A Minibinder Against a Pseudomonas Alpha/Beta Hydrolase Fold-3 Protein

The starting design is a 68-residue minibinder set against the strands and helices of an alpha/beta hydrolase fold-3 domain-containing protein from Pseudomonas.

Target sequence: MVGSAEGFEGVAGTLASGTSATAYVVDYRLTPEHPYPAAQQDVLTVYAALLASSEKASDIVLAGDSAGGHLIMAALIQARAMGLEMPGCVVLFSPWVDLTLTAESIHSKAGVDCFLTPSKLQACANAYLGEHVEAASFILDADLEGLPPLMIQVGESEILLDDAVRLARNAGSAGVETRLEVWPGMFHVWQAYSPVLSEGREALVAAADFINRVLARESR

Starting design: MSFPKVYIFIPEGKKVVSIRYDEEEEGYILSVYEPDEDGNLVFVEELEKGFKKEDLKEVFKKYREYKK

Predicted complex (target, then binder):
């Protein structure tokens, strides 16, 4: 995807500007050199370090796309188990949270998803999980009670649609403040195209508005 | 195609801080970028390099105190 690198960097900058915040981009360890759970542990490590540096936990926001959504959710579930304070909110763009690839949309949207295929995701999941296939459903099997307010944006034309919908349902059932936005006709992480796509800019404005609204409540 | 991203946002500023491992330094590098009006990231400065993962807390404290 030729222009995506610059577009993805623009997501961090746009949100940083829209929320008057500094974005810390986490360079987590990658497969195949560092399979599960290295990447999610790196996210947790950076979060714990930022938390410990005298930041008010309710002022911290985590955001991520695709597999980064899995990493964030896994890191926060572990942080909660460790007794660490939760951040103010989480924003996920087209999250991939079910590495079993058994959701209906994996098949029903395969013909319209122009970025992801089931076979490519299966290869990624195999490389990440290795022998730890039981971790494939960890996020959707987890108790989400006590996690921070969560915003999820997903495109209607992507195979990860049901991952986002099921995550939102589970979070809502656990009492987590949850906002799900399904954007008709949008594709995997369309927000990265915000420099040239109005729907990308509009989605990032909505995300910044969610962040600003939640954080304003917590500052009282 | 780039790989999936994870960001952590902290008030204040309107900057982007990259934390990446560098094999030649055998450690992490902390670099600062600022978004221009089109959203493109413009390199500003390298704040720290060659530090280990366990030093992140102290490095982050240094960065925020320096910018005060």
């Amino acid at each position: 995807m030729v222009g995506s690198a610059e577009g993805f960097e623009g997501v961090a900058g746009t949100l940083a500007s829209g929320t008057s915040a500094t974005a810390y981009v986490v360079d987590y360890r990658l497969t195949p050199e560092h399979p599960y759970p290295a990447a999610q542990q790196d996210v947790l490590t950076v979060y714990a370090a930022l938390l410990a540096s005298s930041e008010k936990a309710s002022d911290i926001v985590l955001a991520g796309d695709s597999a980064g959504g899995h990493l964030i959710m896994a890191a926060l579930i572990q942080a909660r188990a460790m007794g660490l304070e939760m951040p103010g909110c989480v924003v996920l763009f087209s999250p991939w949270v079910d590495l079993t690839l058994t959701a209906e949309s994996i098949h029903s949207k395969a013909g319209v998803d122009c970025f992801l295929t089931p076979s490519k995701l299966q290869a990624c999941a195999n490389a990440y999980l290795g022998e730890h296939v039981e971790a494939a459903s960890f996020i959707l099997d987890a108790d989400l009670e006590g996690l921070p307010p969560l915003m999820i944006q997903v495109g209607e034309s992507e195979i990860l649609l049901d991952d986002a919908v099921r995550l939102a349902r589970n979070a809502g059932s656990a009492g987590v403040e949850t906002r799900l936005e399904v954007w008709p006709g949008m594709f995997h992480v369309w927000q990265a195209y915000s420099p040239v796509l109005s729907e990308g800019r509009e989605a990032l404005v909505a995300a910044a508005d969610f962040i600003n609204r939640v954080l304003a409540r917590e500052s009282r | 195609m780039s790989f999936p991203k994870v960001y952590i946002f902290i008030p204040e500023g309107k900057k982007v801080v990259s934390i990446r491992y560098d094999e030649e330094e055998e450690g992490y590098i902390l670099s600062v970028y600022e978004p221009d009006e089109d959203g493109n990231l413009v390199f500003v400065e390298e704040l720290e390099k060659g530090f280990k993962k366990e030093d992140l807390k102290e490095v982050f404290k240094k960065y925020r105190e320096y910018k005060k």

The binder's first strand, K5 to P11, forms backbone hydrogen bonds with two target strands, T22 to V26 and V61 to D65. Its second strand pairs with target A23 to D27, while its helix lies along target T45 to E55. All structures and binding outcomes described here are computed, not measured. Each variant modifies the working design, meaning the best binder so far.

1. P11L is predicted to render the binder less potent at binding the target. Proline ends the first strand against target D59, whereas the leucine variant cannot be placed reliably on the target. The ring may hold the backbone in a useful shape, and it is retained.

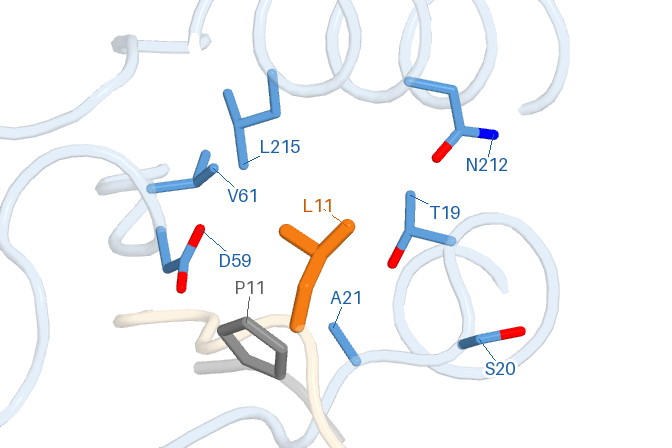
P11L near target D59 and V61, with the old side chain gray, the new one orange and target residues blue. In every panel, a dashed line is a polar contact in that particular model; the text follows the consensus of the predictions, so the two can differ.

2. Carrying F9A/K57R, the binder forms a weaker predicted interaction than the working design. On the first strand, alanine keeps the backbone bond to target V61 but gives up packing against target L15, A16, A21, A23 and V61. On the helix, arginine meets target A52 as lysine does. Lost hydrophobic packing is a plausible cause, although the mutations are not separated.

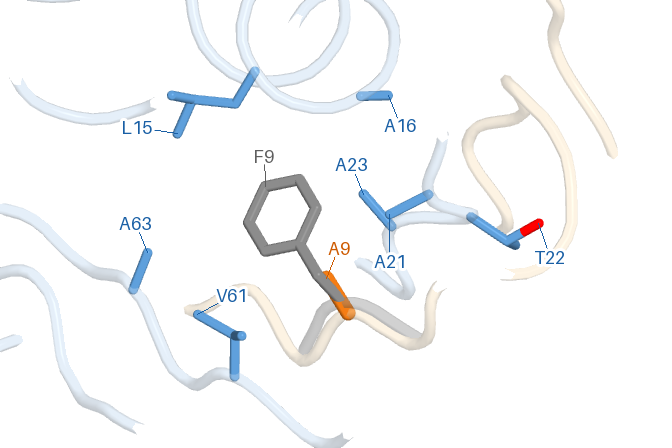
F9A among target L15, A16, A21, A23 and V61.

3. The E12D variant roughly matches the working design in predicted binding. In the loop after the first strand, aspartate bonds to target T22 through its side chain instead of its backbone, and binder G13 and K67 also gain bonds to that threonine. The exchange appears even, and E12 stays.

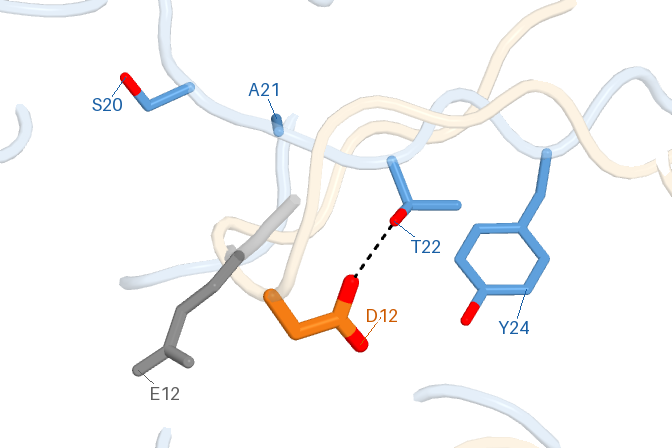
E12D beside target S20, A21 and T22.

4. I10T/P11Y is expected to make a looser binder. At the end of the first strand, threonine keeps isoleucine's contacts except for target I60, and tyrosine still meets target D59. A hydroxyl near target L50, or the loss of proline's rigidity, could be responsible. Neither mutation is kept.

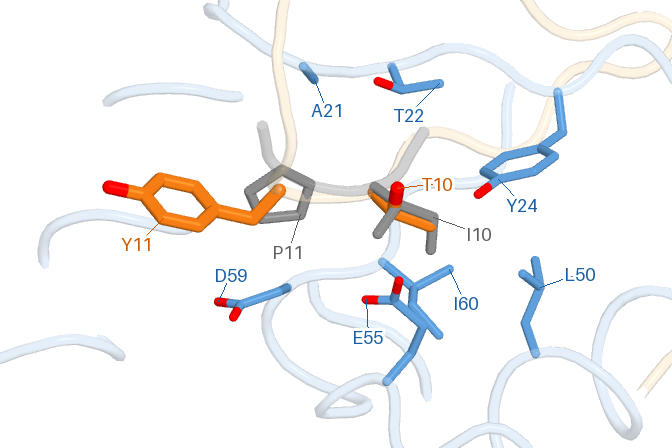
I10T/P11Y with target Y24, L50, D59 and I60.

5. Following F3Y/F9I, the binder is predicted to bind about as tightly as the working design, which remains unchanged. In the N-terminal loop, tyrosine adds a hydrogen bond to target D27. Isoleucine holds target L15, A23 and V61 but no longer reaches A16 or A21. A sizeable aliphatic residue may suffice here, unless the new bond masks a loss.

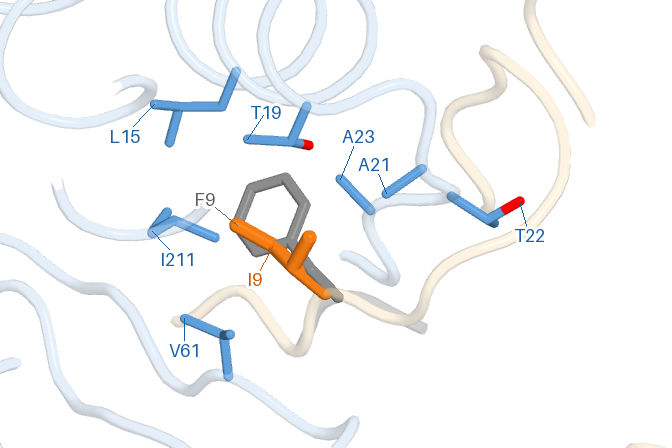
F9I among target L15, A23 and V61.

6. F60I leaves the binder's predicted potency about the same and is not adopted. From the helix, phenylalanine covers target Y24, V46, A49 and L50, while isoleucine reaches only L50. The ring's wider coverage therefore seems dispensable.

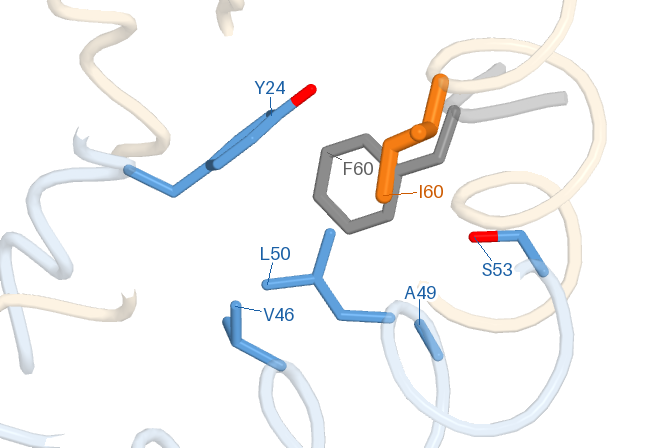
F60I facing target Y24, V46, A49 and L50.

7. With E12N/K14T, the modelled interaction is stronger, and this variant becomes the working design. In the loop between the first two strands, asparagine bonds to target T22 through its side chain, while its backbone switches from that residue to target S20. Threonine keeps lysine's contact with target S17 but not S20. The rearranged bonds may seat the loop better, though neither mutation can be credited alone.

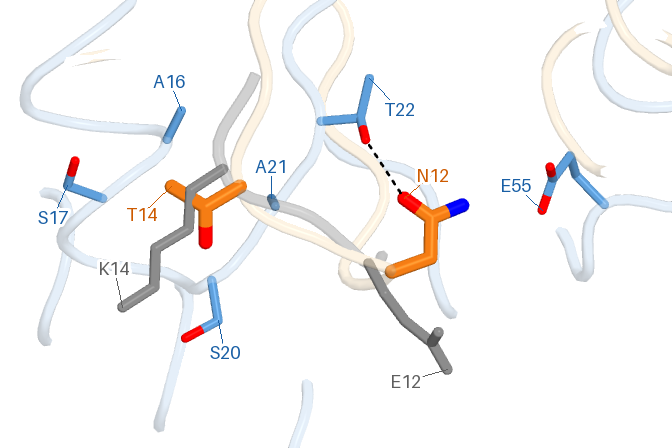
E12N/K14T beside target S17, S20 and T22.

8. G39D underperforms the working design in predicted binding and is set aside. Glycine, on the fourth strand, only grazes target E9, G10, G13 and T14. Aspartate rests against target G13 and T14 and hydrogen-bonds to target T14 and S17. These added contacts do not explain the decline.

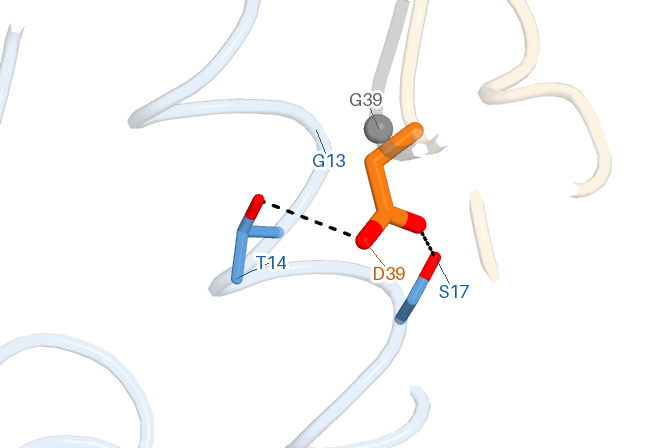
G39D near target G13, T14 and S17.

9. I10Q is predicted to give a looser binder, so isoleucine stays. Glutamine preserves the backbone bond to target T22 and adds a hydrogen bond to target S54, but abandons packing against target Y24, L50, E55 and I60. A polar bond apparently cannot replace nonpolar contact at this strand position.

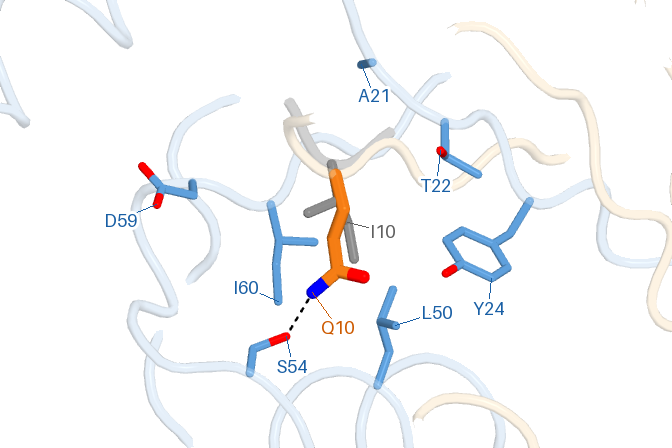
I10Q with target Y24, L50, S54 and I60.

10. Following K67I, the binder is expected to bind more tightly, and the mutation is carried forward. Near the end of the helix, lysine scarcely reaches target T22, whereas isoleucine bonds to it through the backbone and lies against target Y24. Nonpolar contact with that aromatic ring probably helps. Contacts also shift elsewhere, as binder G13 gains a backbone bond to target S20 and binder N12 loses its bond to target T22.

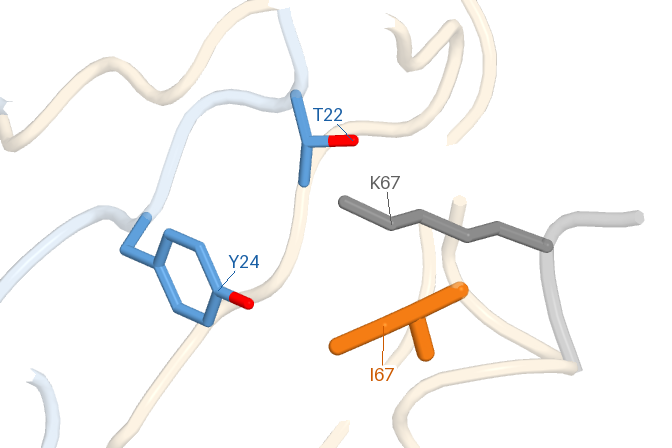
K67I beside target T22 and Y24.

11. F3H/F60W renders the binder far less potent in the prediction and is discarded. Histidine keeps the N-terminal loop's contact with target L30 and adds Y28, while tryptophan meets the same target residues as phenylalanine. Binder I10 loses target I60. These modest changes do not explain so large a decline, although crowding by the bulkier indole is possible.

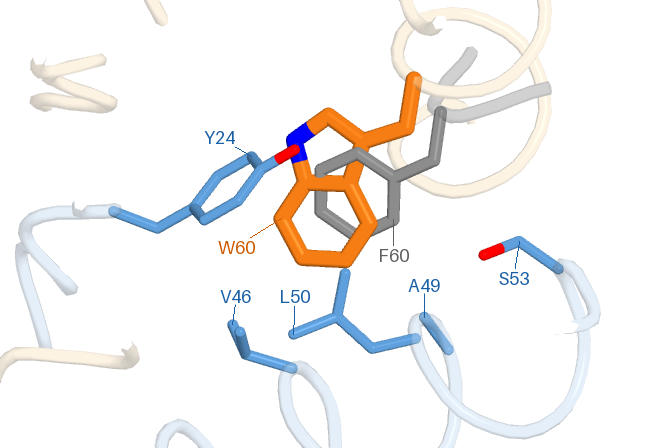
F60W facing target Y24, V46, A49 and L50.

12. Carrying F9D/K15T, the binder forms a far weaker predicted interaction, and both mutations are dropped. In the working design, F9 sits among nonpolar target residues including L15, A23 and V61, and loop residue K15 pairs with the backbone of target A23. The variant yields no dependable bound structure. Burying a carboxylate in this hydrophobic site is probably costly, though K15T may contribute.

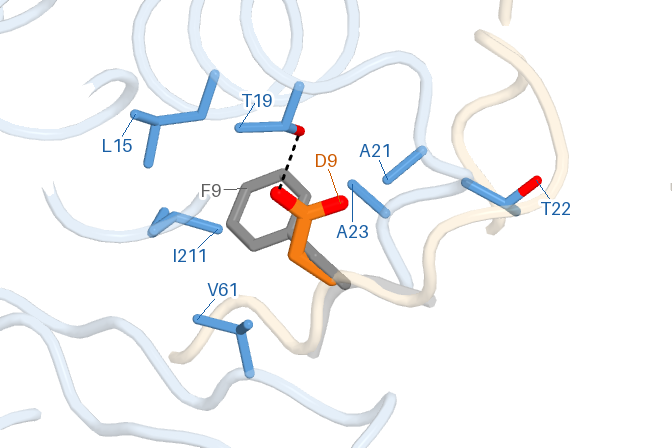
F9D among target L15, A21, A23 and V61.

13. Y7V/G13M falls far below the working design in predicted binding and is not retained. Binder Y7, on the first strand, lies against target F8, A12, V25 and A63, and binder G13 makes backbone bonds from its loop to target S20 and A21. The variant's placement is uncertain. Valine may underfill the tyrosine site, or methionine may resist a turn that glycine permits.

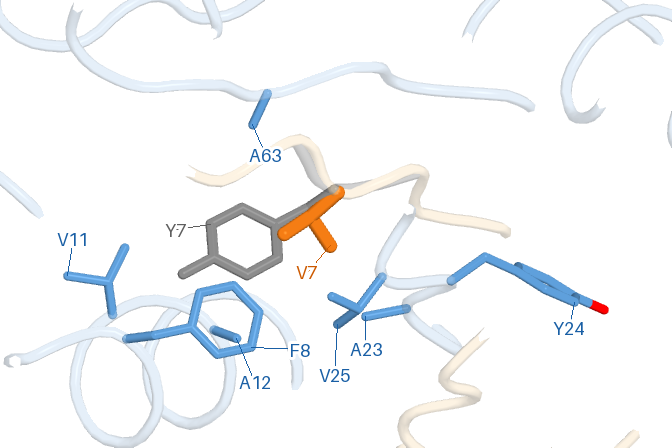
Y7V with target F8, A12, V25 and A63.

14. I19V/L56E is expected to make a much looser binder, leaving the working design in place. On the second strand, valine keeps the backbone bonds to target V25 and D27 and adds contact with target Y24 and V46. On the helix, leucine brushes target T45, V46 and A49, but glutamate finds no lasting partner. The contacts explain little, although charge beside this largely nonpolar patch could be unfavorable.

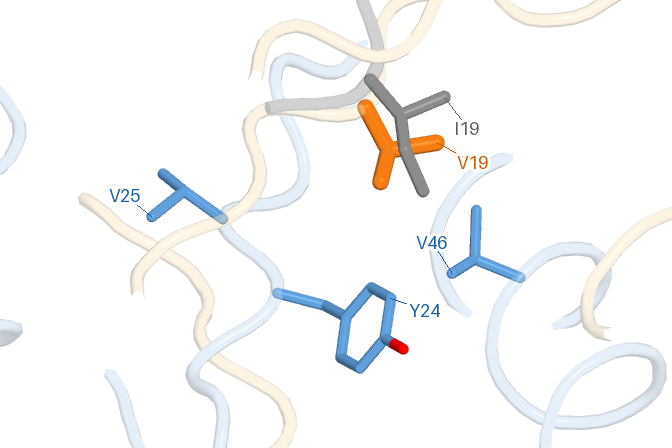
I19V beside target Y24, V25 and V46.

15. Following I10V/G39D, the binder is predicted to bind far more tightly, and both mutations are kept. Valine retains the backbone bond to target T22 and packing against target Y24, L50 and E55, releasing I60. Aspartate, like glycine, only skims the target. Elsewhere, binder I8 gains contact with target L62, and binder T14 pairs with target A21. Since G39D alone is unfavorable in variant 8, the smaller valine may be letting the strand settle, but the backgrounds differ and I10V is never tested alone.

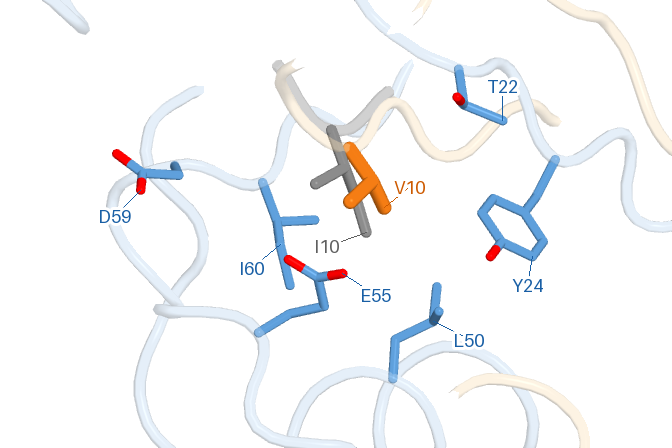
I10V with target T22, Y24, L50, E55 and I60.

The best design overall carries I10V/E12N/K14T/G39D/K67I. Its interface is modelled with confidence, and its predicted binding far exceeds that of the start.

Final design: MSFPKVYIFVPNGTKVVSIRYDEEEEGYILSVYEPDEDDNLVFVEELEKGFKKEDLKEVFKKYREYIK

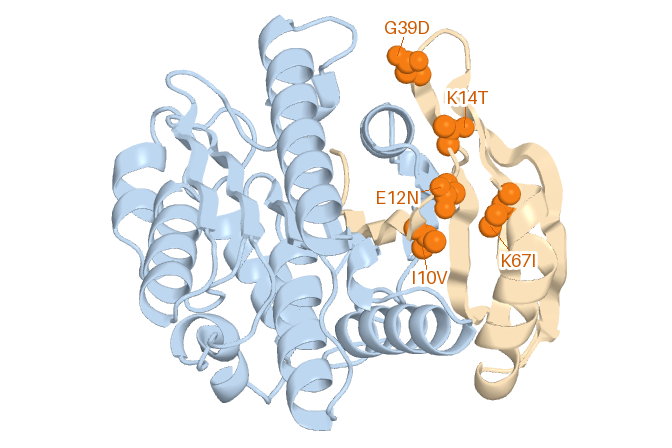
The final complex, with the target pale blue, the binder pale orange and side chains that differ from the start as orange spheres.

Against this target, the predictions favor a binder strand paired between two target strands, with hydrophobic side chains at V6, Y7, I8 and F9, supported by backbone pairing at binder V17 and I19. Position 9 appears to need nonpolar bulk, position 10 a compact nonpolar residue, and position 11 its proline. The following loop fares best with N12 and T14 together, flanking G13. On the binder's helix, position 60 accepts phenylalanine or isoleucine, and isoleucine at 67 suits target Y24.

The predictions disfavor glutamine at binder position 10 and leucine at 11. Paired mutations also caution, less directly, against alanine or aspartate at 9, threonine at 10, valine at 7, methionine at 13, glutamate at 56 and tryptophan at 60. Additional hydrogen bonds alone do not assure better predicted binding.